# Side-chain chemistry at a nanobody interface with a CPCC family protein

The site considered here, on a CPCC family cysteine-rich protein from an unclassified Phenylobacterium, posed a problem of mixed chemistry. Its helices and loops placed aliphatic side chains and prolines beside basic residues and backbone groups able to form hydrogen bonds. A binder had to accommodate all of these on one face. All structures were modelled, and every effect on binding is a prediction rather than a measurement.

Target sequence: MTAETERTPSWPCACCGCATLKFSPWEDGHEGCPVCCWTDDQVQSRDPNFPGGANDVSLSEARENYRKLGVSDPQWIAYARPPRPDETPV

Starting nanobody (VHH): QVQLVESGGGLVQAGGSLRLSCAASGYVDSIYRIGWFRQAPGKEREGVAAMSWEDGGTLYADSVKGRFTISRDKGKNTVYLQMDSLKPEDTATYYCAALVKVDDDDYEVQWGQGTQVTVSS

Modelled complex:
């Protein structure tokens, strides 16, 4: 019942690429990815080397952190998790 | 169920070293990631270092890079935090924590009881 009743369009997270965002990048900013814990931020998406905004690390650093341990920022180590099957990139 | 027991804390002079241990028991095959957190009085708990259980990938907080090393003994379910060049600012209660798989697609964090590290000037 849960999977059949909880369907939303899924947008890719800029950090991990998983299909985890319920809102497009054009609608509402600052949605948090449950996989890597990156917070969607239009400024950091447009300038991947900018270390400010909604996140304490740049998008470039977050992507490297994700490759290393599956998390955008060391502060979120306890909260990041692997993607579910329906969250993996298509 | 996974149980985590920390040891190796104590009092050490600035510039010294300590090695913390975290012994994992129970359903250890369910561990996905394991690491160390710390909390000083009046401060929020912060991540220090962690590693992937399967492939050994690691990540460190910027404040400890180059000074702390997380490692795991192959063949044992024990994770270590080697802490070198300790500073008074490293004084905190250190917690071991593991992200464990509890269902097909669900994870939970299991915490140890903590061990005190005090670094004197």
């Amino acid at each position: 019942m849960t999977a059949e009743t909880e369907r939303t369009p899924s947008w890719p997270c800029a950090c991990c690429g998983c299909a985890t965002l319920k809102f497009s990048p054009w609608e509402d900013g600052h949605e948090g990815c449950p996989v890597c814990c990156w917070t969607d931020d239009q400024v950091q998406s447009r300038d991947p080397n900018f270390p400010g905004g909604a996140n304490d690390v740049s998008l470039s650093e977050a992507r490297e952190n994700y490759r290393k341990l599956g998390v955008s920022d060391p502060q979120w180590i306890a909260y990041a998790r692997p993607p579910r099957p329906d969250e993996t990139p298509v | 169920q996974v149980q985590l027991v920390e040891s190796g804390g104590g009092l050490v002079q600035a510039g010294g070293s300590l090695r913390l241990s975290c012994a994992a028991s129970g359903y250890v095959d369910s561990i996905y990631r394991i690491g160390w957190f710390r909390q000083a009085p009046g401060k929020e708990r912060e991540g220090v270092a962690a590693m992937s259980w399967e492939d050994g990938g690691t990540l460190y907080a910027d404040s400890v890079k180059g000074r702390f090393t997380i490692s795991r003994d192959k063949g044992k379910n024990t994770v270590y935090l080697q802490m070198d060049s300790l500073k008074p600012e490293d004084t905190a209660t250190y917690y071991c924590a593991a992200l464990v798989k509890v269902d097909d697609d669900d994870y939970e964090v299991q915490w140890g009881q903590g061990t005190q590290v005090t670094v004197s000037s």

Residues were numbered sequentially along each chain, not by an antibody scheme. In the starting model, the binder's CDR1 reached the target's L69, I77, A80 and P82, CDR2 lay against a patch around L69, and CDR3 extended to R84. Framework residues F37 and W111 both met the target's A78. Each candidate was built from and compared with the parent, the best design up to that point.

## 1. A50→Y + D105→E + Y107→E

Combining A50→Y in CDR2 with D105→E + Y107→E in CDR3 was predicted to diminish binding sharply. In the parent, A50 had rested on the target's I77, D105 had made a backbone hydrogen bond to its R84, and Y107 had covered its P82. The candidate could not be placed reliably. Crowding at I77 or loss of the ring against P82 might have been responsible, but the edits could not be separated.

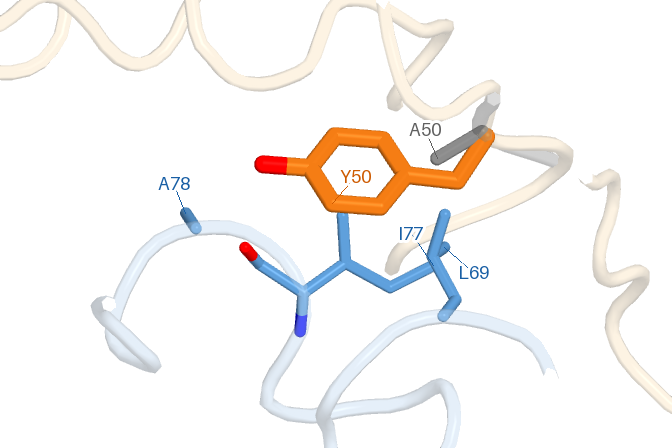
A50→Y overlaid on the parent's pose near L69, I77 and A78, with the old side chain gray, the new one orange and target residues blue. Each close-up shows one of several predicted models, with close polar atoms joined by dashes; only those that persist from model to model count as bonds in the text.

## 2. R33→Y

With R33→Y in CDR1, the modelled interaction became much weaker. The arginine had hydrogen-bonded to the target backbone at L69, I77 and A80 while leaning on L69. No dependable complex emerged for tyrosine, whose rigid ring probably could not fit among the same backbone groups.

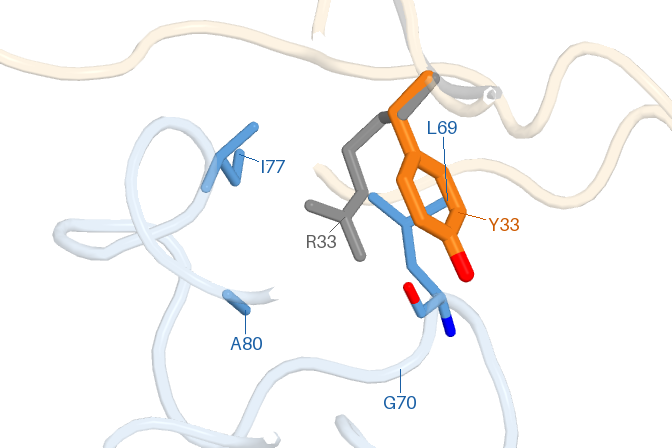
R33→Y overlaid on the parent's pose, with the target's L69, G70, I77 and A80.

## 3. G57→S

The CDR2 edit G57→S underperformed badly in silico. Glycine had only grazed the target's K68 and L69, yet adding a small polar side chain left the binding mode uncertain. Such marginal contacts did not explain so large a loss.

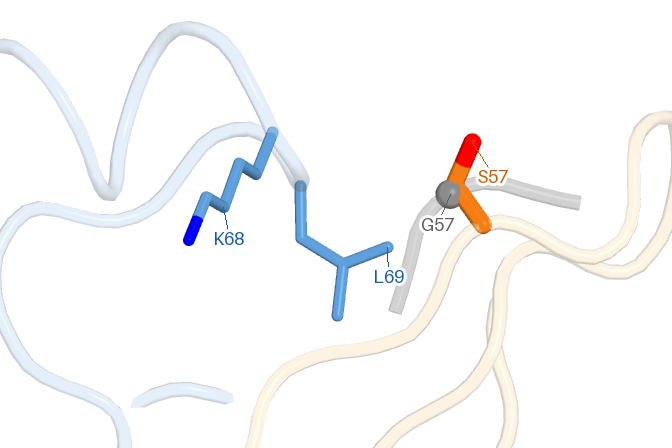
G57→S beside the target's K68 and L69.

## 4. Y107→S

A candidate carrying Y107→S in CDR3 was predicted to bind far more weakly. Tyrosine had lain against the target's P82, and the serine variant found no convincing orientation. Aromatic faces pair well with proline rings, so the likely cost was a packing surface that serine was too small to replace.

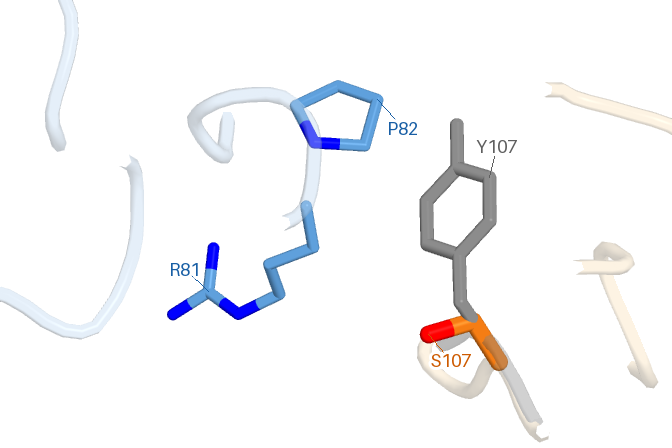
Y107→S overlaid on the parent's pose near the target's R81 and P82.

## 5. L99→N

L99→N, also in CDR3, greatly weakened the modelled interaction. Leucine had sat at the edge of contact with the target's A78, A80, R81 and P82, and the placement of the new candidate was unresolved. Asparagine may have brought an amide into this space without finding hydrogen-bond partners for it.

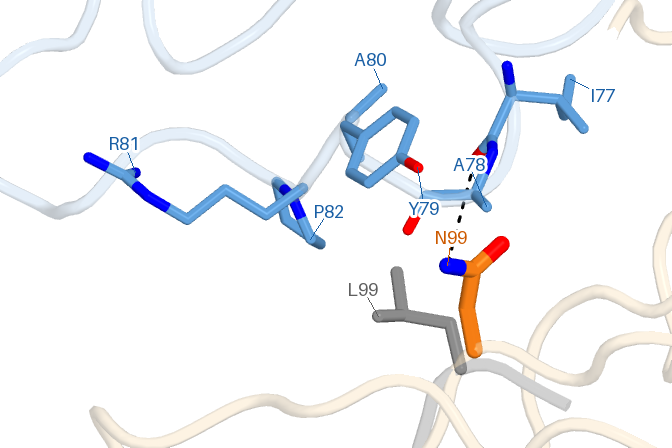
L99→N alongside the target's stretch from I77 to P82.

## 6. A50→W + G57→M + L59→Y

The CDR2 combination A50→W + G57→M + L59→Y fell far below the parent in silico. A50 had contacted the target's I77, G57 had skirted K68 and L69, and L59 had spread across N65, K68, L69 and P74. Every edit added bulk, and no credible complex resulted. Overfilling was plausible, though no single edit could be blamed.

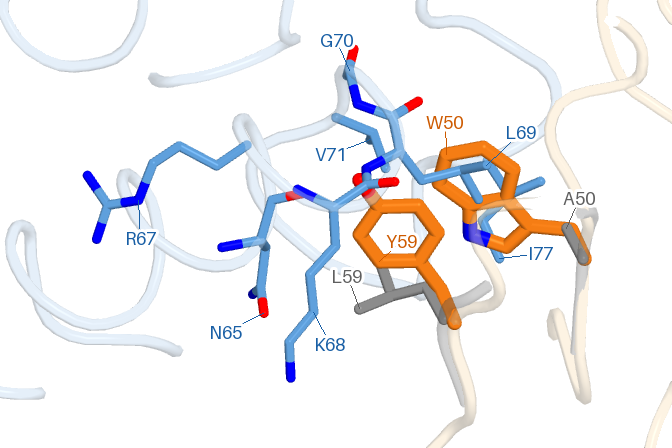
L59→Y and A50→W overlaid on the parent's pose, with target residues including N65, K68, L69 and I77.

## 7. L59→N + L99→W + V109→Y

Predicted binding dropped steeply with L59→N + L99→W + V109→Y. The CDR2 edit put an amide where leucine had covered the target's L69 and P74. The CDR3 edits introduced large rings near the target's A78, which V109 had touched and L99 had approached. Without a trustworthy model, lost hydrophobic contact could not be distinguished from crowding.

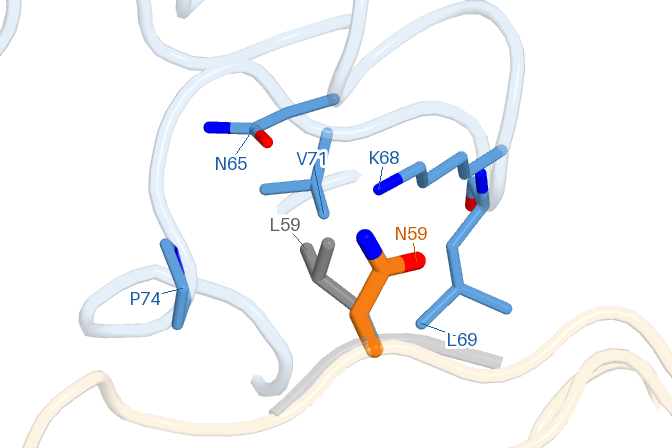
L59→N overlaid on the parent's pose among the target's N65, K68, L69, V71 and P74.

## 8. Y32→Q

In CDR1, Y32→Q was predicted to diminish binding severely. Like the binder's Y107, this tyrosine had rested against the target's P82. The glutamine variant had no well-defined position on the target, suggesting that a flexible amide was a poor substitute for a flat ring.

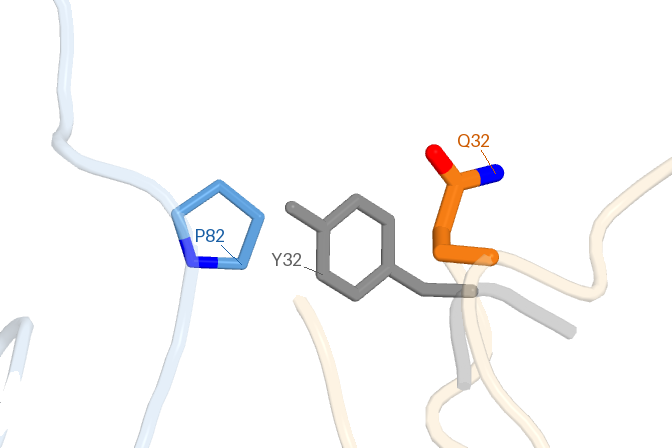
Y32→Q next to the target's P82.

## 9. R33→S + G57→S + L99→S

R33→S + G57→S + L99→S, an edit in each CDR, was predicted to boost binding, and this candidate became the parent. S33 gave up the arginine's bonds to the target's L69 and A80, but kept a hydrogen bond to the I77 backbone and nestled against that residue. S57 bonded to the backbone of the target's K68. Where leucine had made only glancing contact, S99 met the target's A78 and bonded to the A80 backbone.

Elsewhere, the binder's Y32 extended onto the target's A80 and R81, A50 reached its P74, and the binder's D62 no longer sat near the like-charged E61. Short hydroxyl side chains may have allowed a closer fit while still satisfying the target backbone. No edit could take sole credit, and the contrast with G57→S alone showed that context mattered.

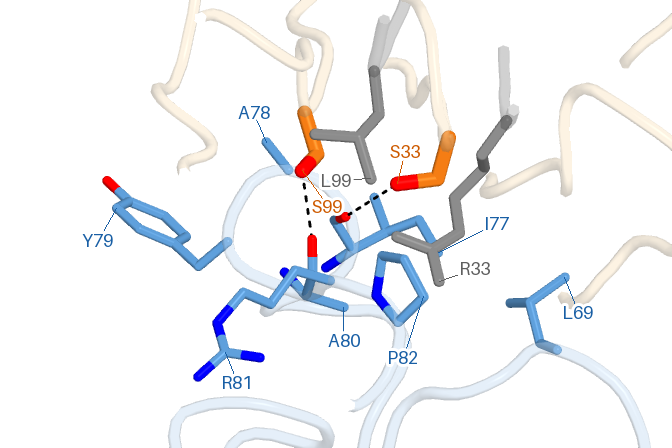
R33→S and L99→S with the target's L69 and the stretch from I77 to P82.

## 10. Y107→D

Against the new parent, Y107→D made the modelled interaction far weaker. The CDR3 tyrosine had by then been covering the target's R81 as well as P82. Aspartate might in principle have paired with the arginine, but no reliable arrangement appeared. As with serine, the missing aromatic surface was the probable cause.

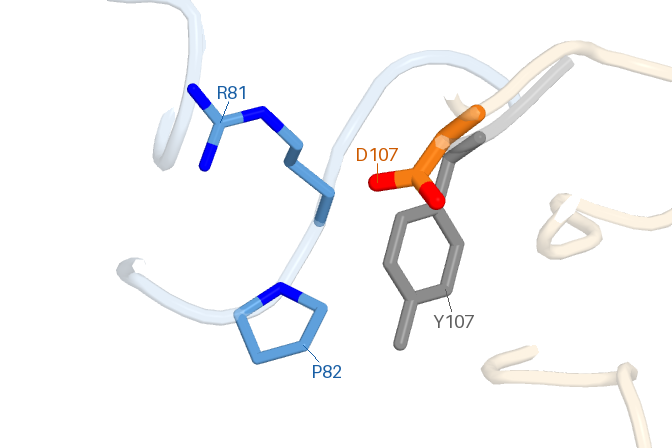
Y107→D overlaid on the parent's pose beside the target's R81 and P82.

## 11. V109→A

The CDR3 edit V109→A outperformed the parent in silico and was carried forward. Alanine retained valine's contacts with the target's A78 and Y79. Meanwhile, the binder's F37 lost touch with A78, and S57 lost its hydrogen bond to the target's K68. A methyl group may have fitted the helix more easily than a branched side chain, although the contacts alone did not account for the gain.

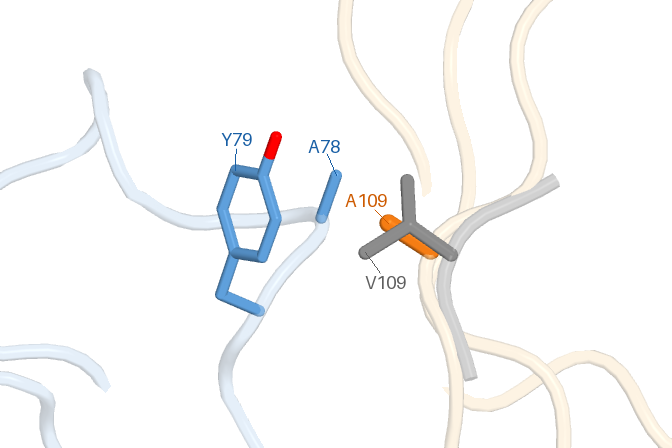
V109→A against the target's A78 and Y79.

## 12. S99→Q

With S99→Q in CDR3, the candidate was predicted to bind much more weakly. Serine had tucked against the target's A78 and hydrogen-bonded to the A80 backbone, whereas glutamine yielded no settled complex. Considered with the asparagine result, this suggested that polarity was not enough and that the size and reach of the polar group mattered.

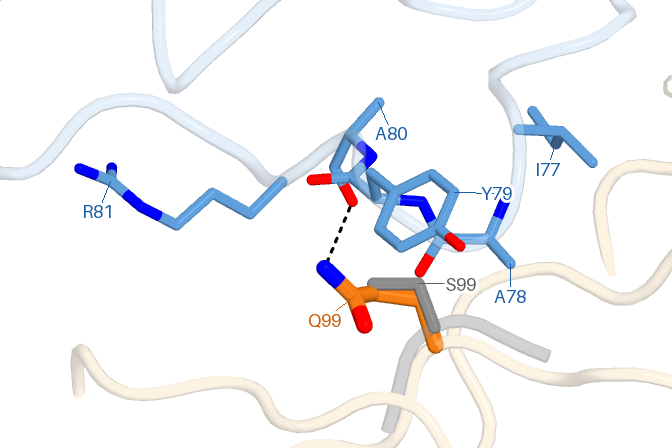
S99→Q facing the target's stretch from I77 to R81.

## 13. Y32→R

Y32→R in CDR1 underperformed by a wide margin in silico. Tyrosine had spanned the target's A80, R81 and P82, and its replacement left the pose in doubt. As with glutamine, loss of the ring was a likely cause, perhaps compounded here by a positive charge near R81.

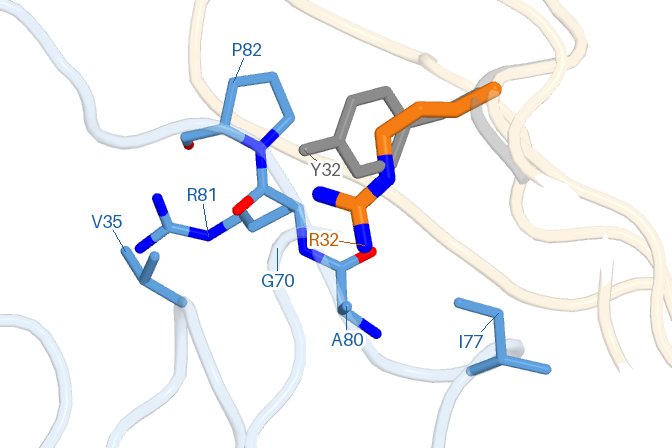
Y32→R overlaid on the parent's pose, with target residues including A80, R81 and P82.

## 14. D105→S

The CDR3 edit D105→S left predicted binding essentially unchanged and was not retained. Serine lay against the target's R84 and made the same backbone hydrogen bond as aspartate. Because that bond used the binder's main chain, the carboxylate appeared dispensable.

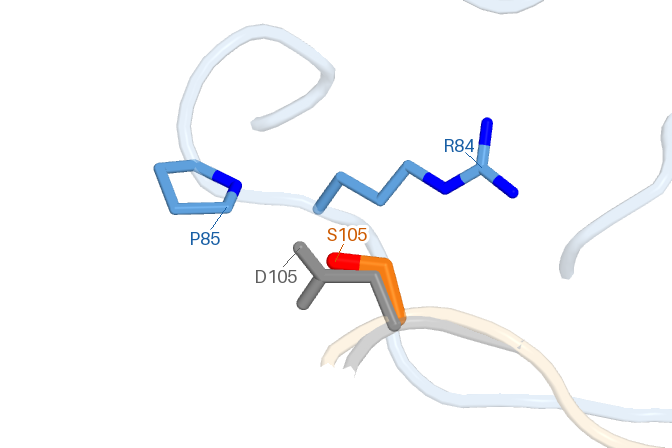
D105→S near the target's R84 and P85.

## 15. S57→K

After S57→K in CDR2, the modelled interaction was about as strong as before, and the parent was kept. Both side chains merely brushed the target's K68 and L69. In this background the position seemed peripheral enough to accept a long, charged residue, even beside a target lysine.

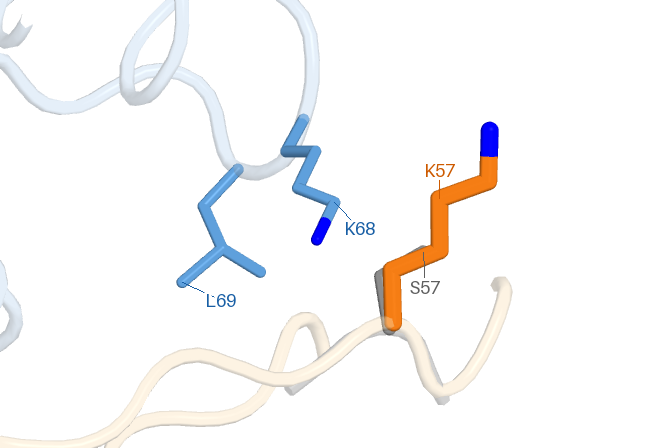
S57→K beside the target's K68 and L69.

## 16. I34→S

The candidate with I34→S in CDR1 was predicted to bind more tightly and replaced the parent. Neither isoleucine nor serine did more than skim the target's I77, so direct contact offered no explanation. Elsewhere, the binder's S52 gained contact with the target's L69, while A50 left P74, L59 left N65, and D106 lost its salt bridge to R84. The edit may have acted indirectly, by altering how the loops were seated.

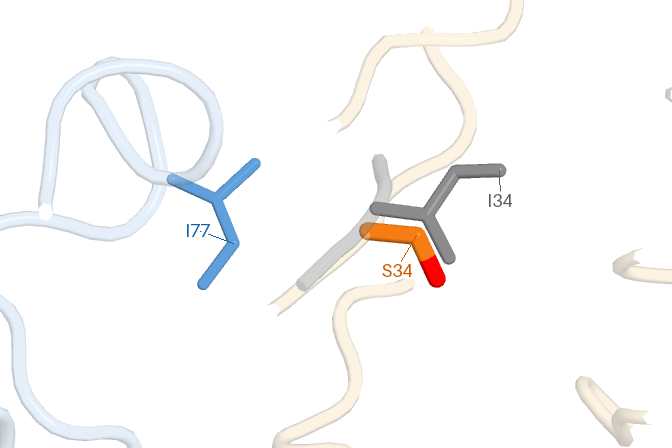
I34→S near the target's I77.

## 17. S33→K + L59→K + A109→I

Together, S33→K + L59→K + A109→I were predicted to diminish binding greatly. S33 in CDR1 had bonded to the target's I77 backbone, L59 in CDR2 had covered L69 and P74, and A109 in CDR3 had met A78 and Y79. The candidate could not be positioned with any certainty. Added bulk at positions 33 and 109, or charge on the hydrophobic patch, could each have contributed.

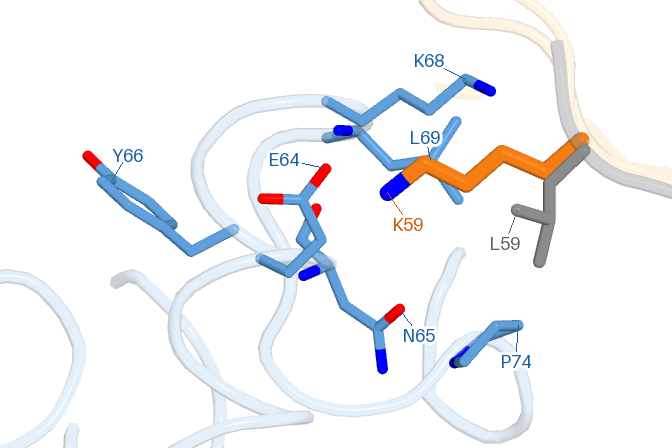
L59→K overlaid on the parent's pose, with target residues including N65, K68, L69 and P74.

## 18. Y32→F

Y32→F in CDR1 performed on a par with the parent in silico, so tyrosine stayed. Phenylalanine preserved the contacts with the target's A80, R81 and P82. Set against the glutamine and arginine results, this implied that the ring mattered and the hydroxyl contributed little.

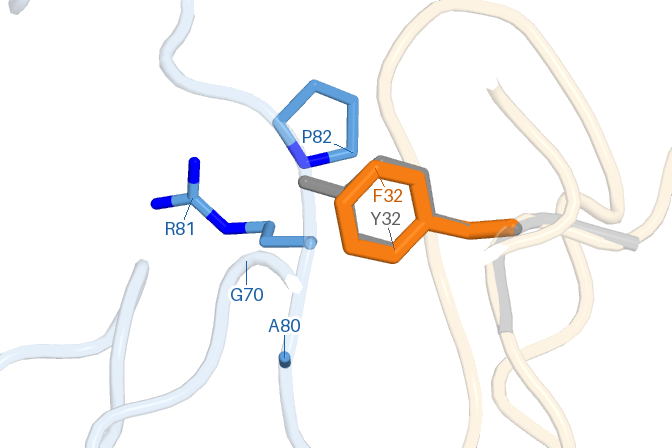
Y32→F with the target's G70, A80, R81 and P82.

## The resulting design

The best design was candidate 16, which carried R33→S + I34→S + G57→S + L99→S + V109→A. It was predicted to bind far more tightly than the starting nanobody, and its interface was modelled with confidence.

Final sequence: QVQLVESGGGLVQAGGSLRLSCAASGYVDSIYSSGWFRQAPGKEREGVAAMSWEDGSTLYADSVKGRFTISRDKGKNTVYLQMDSLKPEDTATYYCAASVKVDDDDYEAQWGQGTQVTVSS

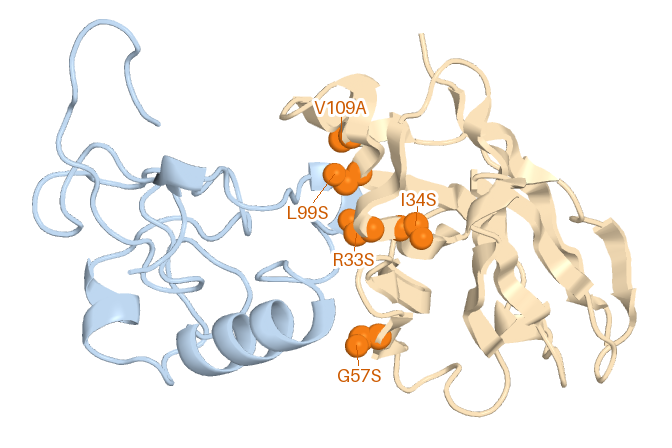
The whole final complex, with the target pale blue, the binder pale orange and the side chains that differ from the start as orange spheres.

## What the target asked of a binder

The predictions favored small side chains facing the target's I77–A80 segment, with larger ones on either side. Serines at binder positions 33 and 99 hydrogen-bonded to the target backbone, while alanines at 50 and 109 met I77 and A78–Y79, respectively. Aromatic rings at binder positions 32 and 107 covered the target's R81 and P82, with phenylalanine serving as well as tyrosine at 32. Serine was also preferred to isoleucine at binder position 34, for reasons that remained unclear.

The binder's L59 covered the target's L69 and P74, though its replacements were only tested in combinations. In the framework, F37 lay against the target's Q75 and I77, and W111 hydrogen-bonded to its Y79. Binder positions 57 and 105 tolerated change in the later background, and the salt bridge to the target's R84 appeared unnecessary.

The predictions argued against polar or charged replacements for either ring, tyrosine at binder position 33, and amides at 99. More tentatively, they also disfavored added bulk at binder positions 50 and 109, and polar residues at 59.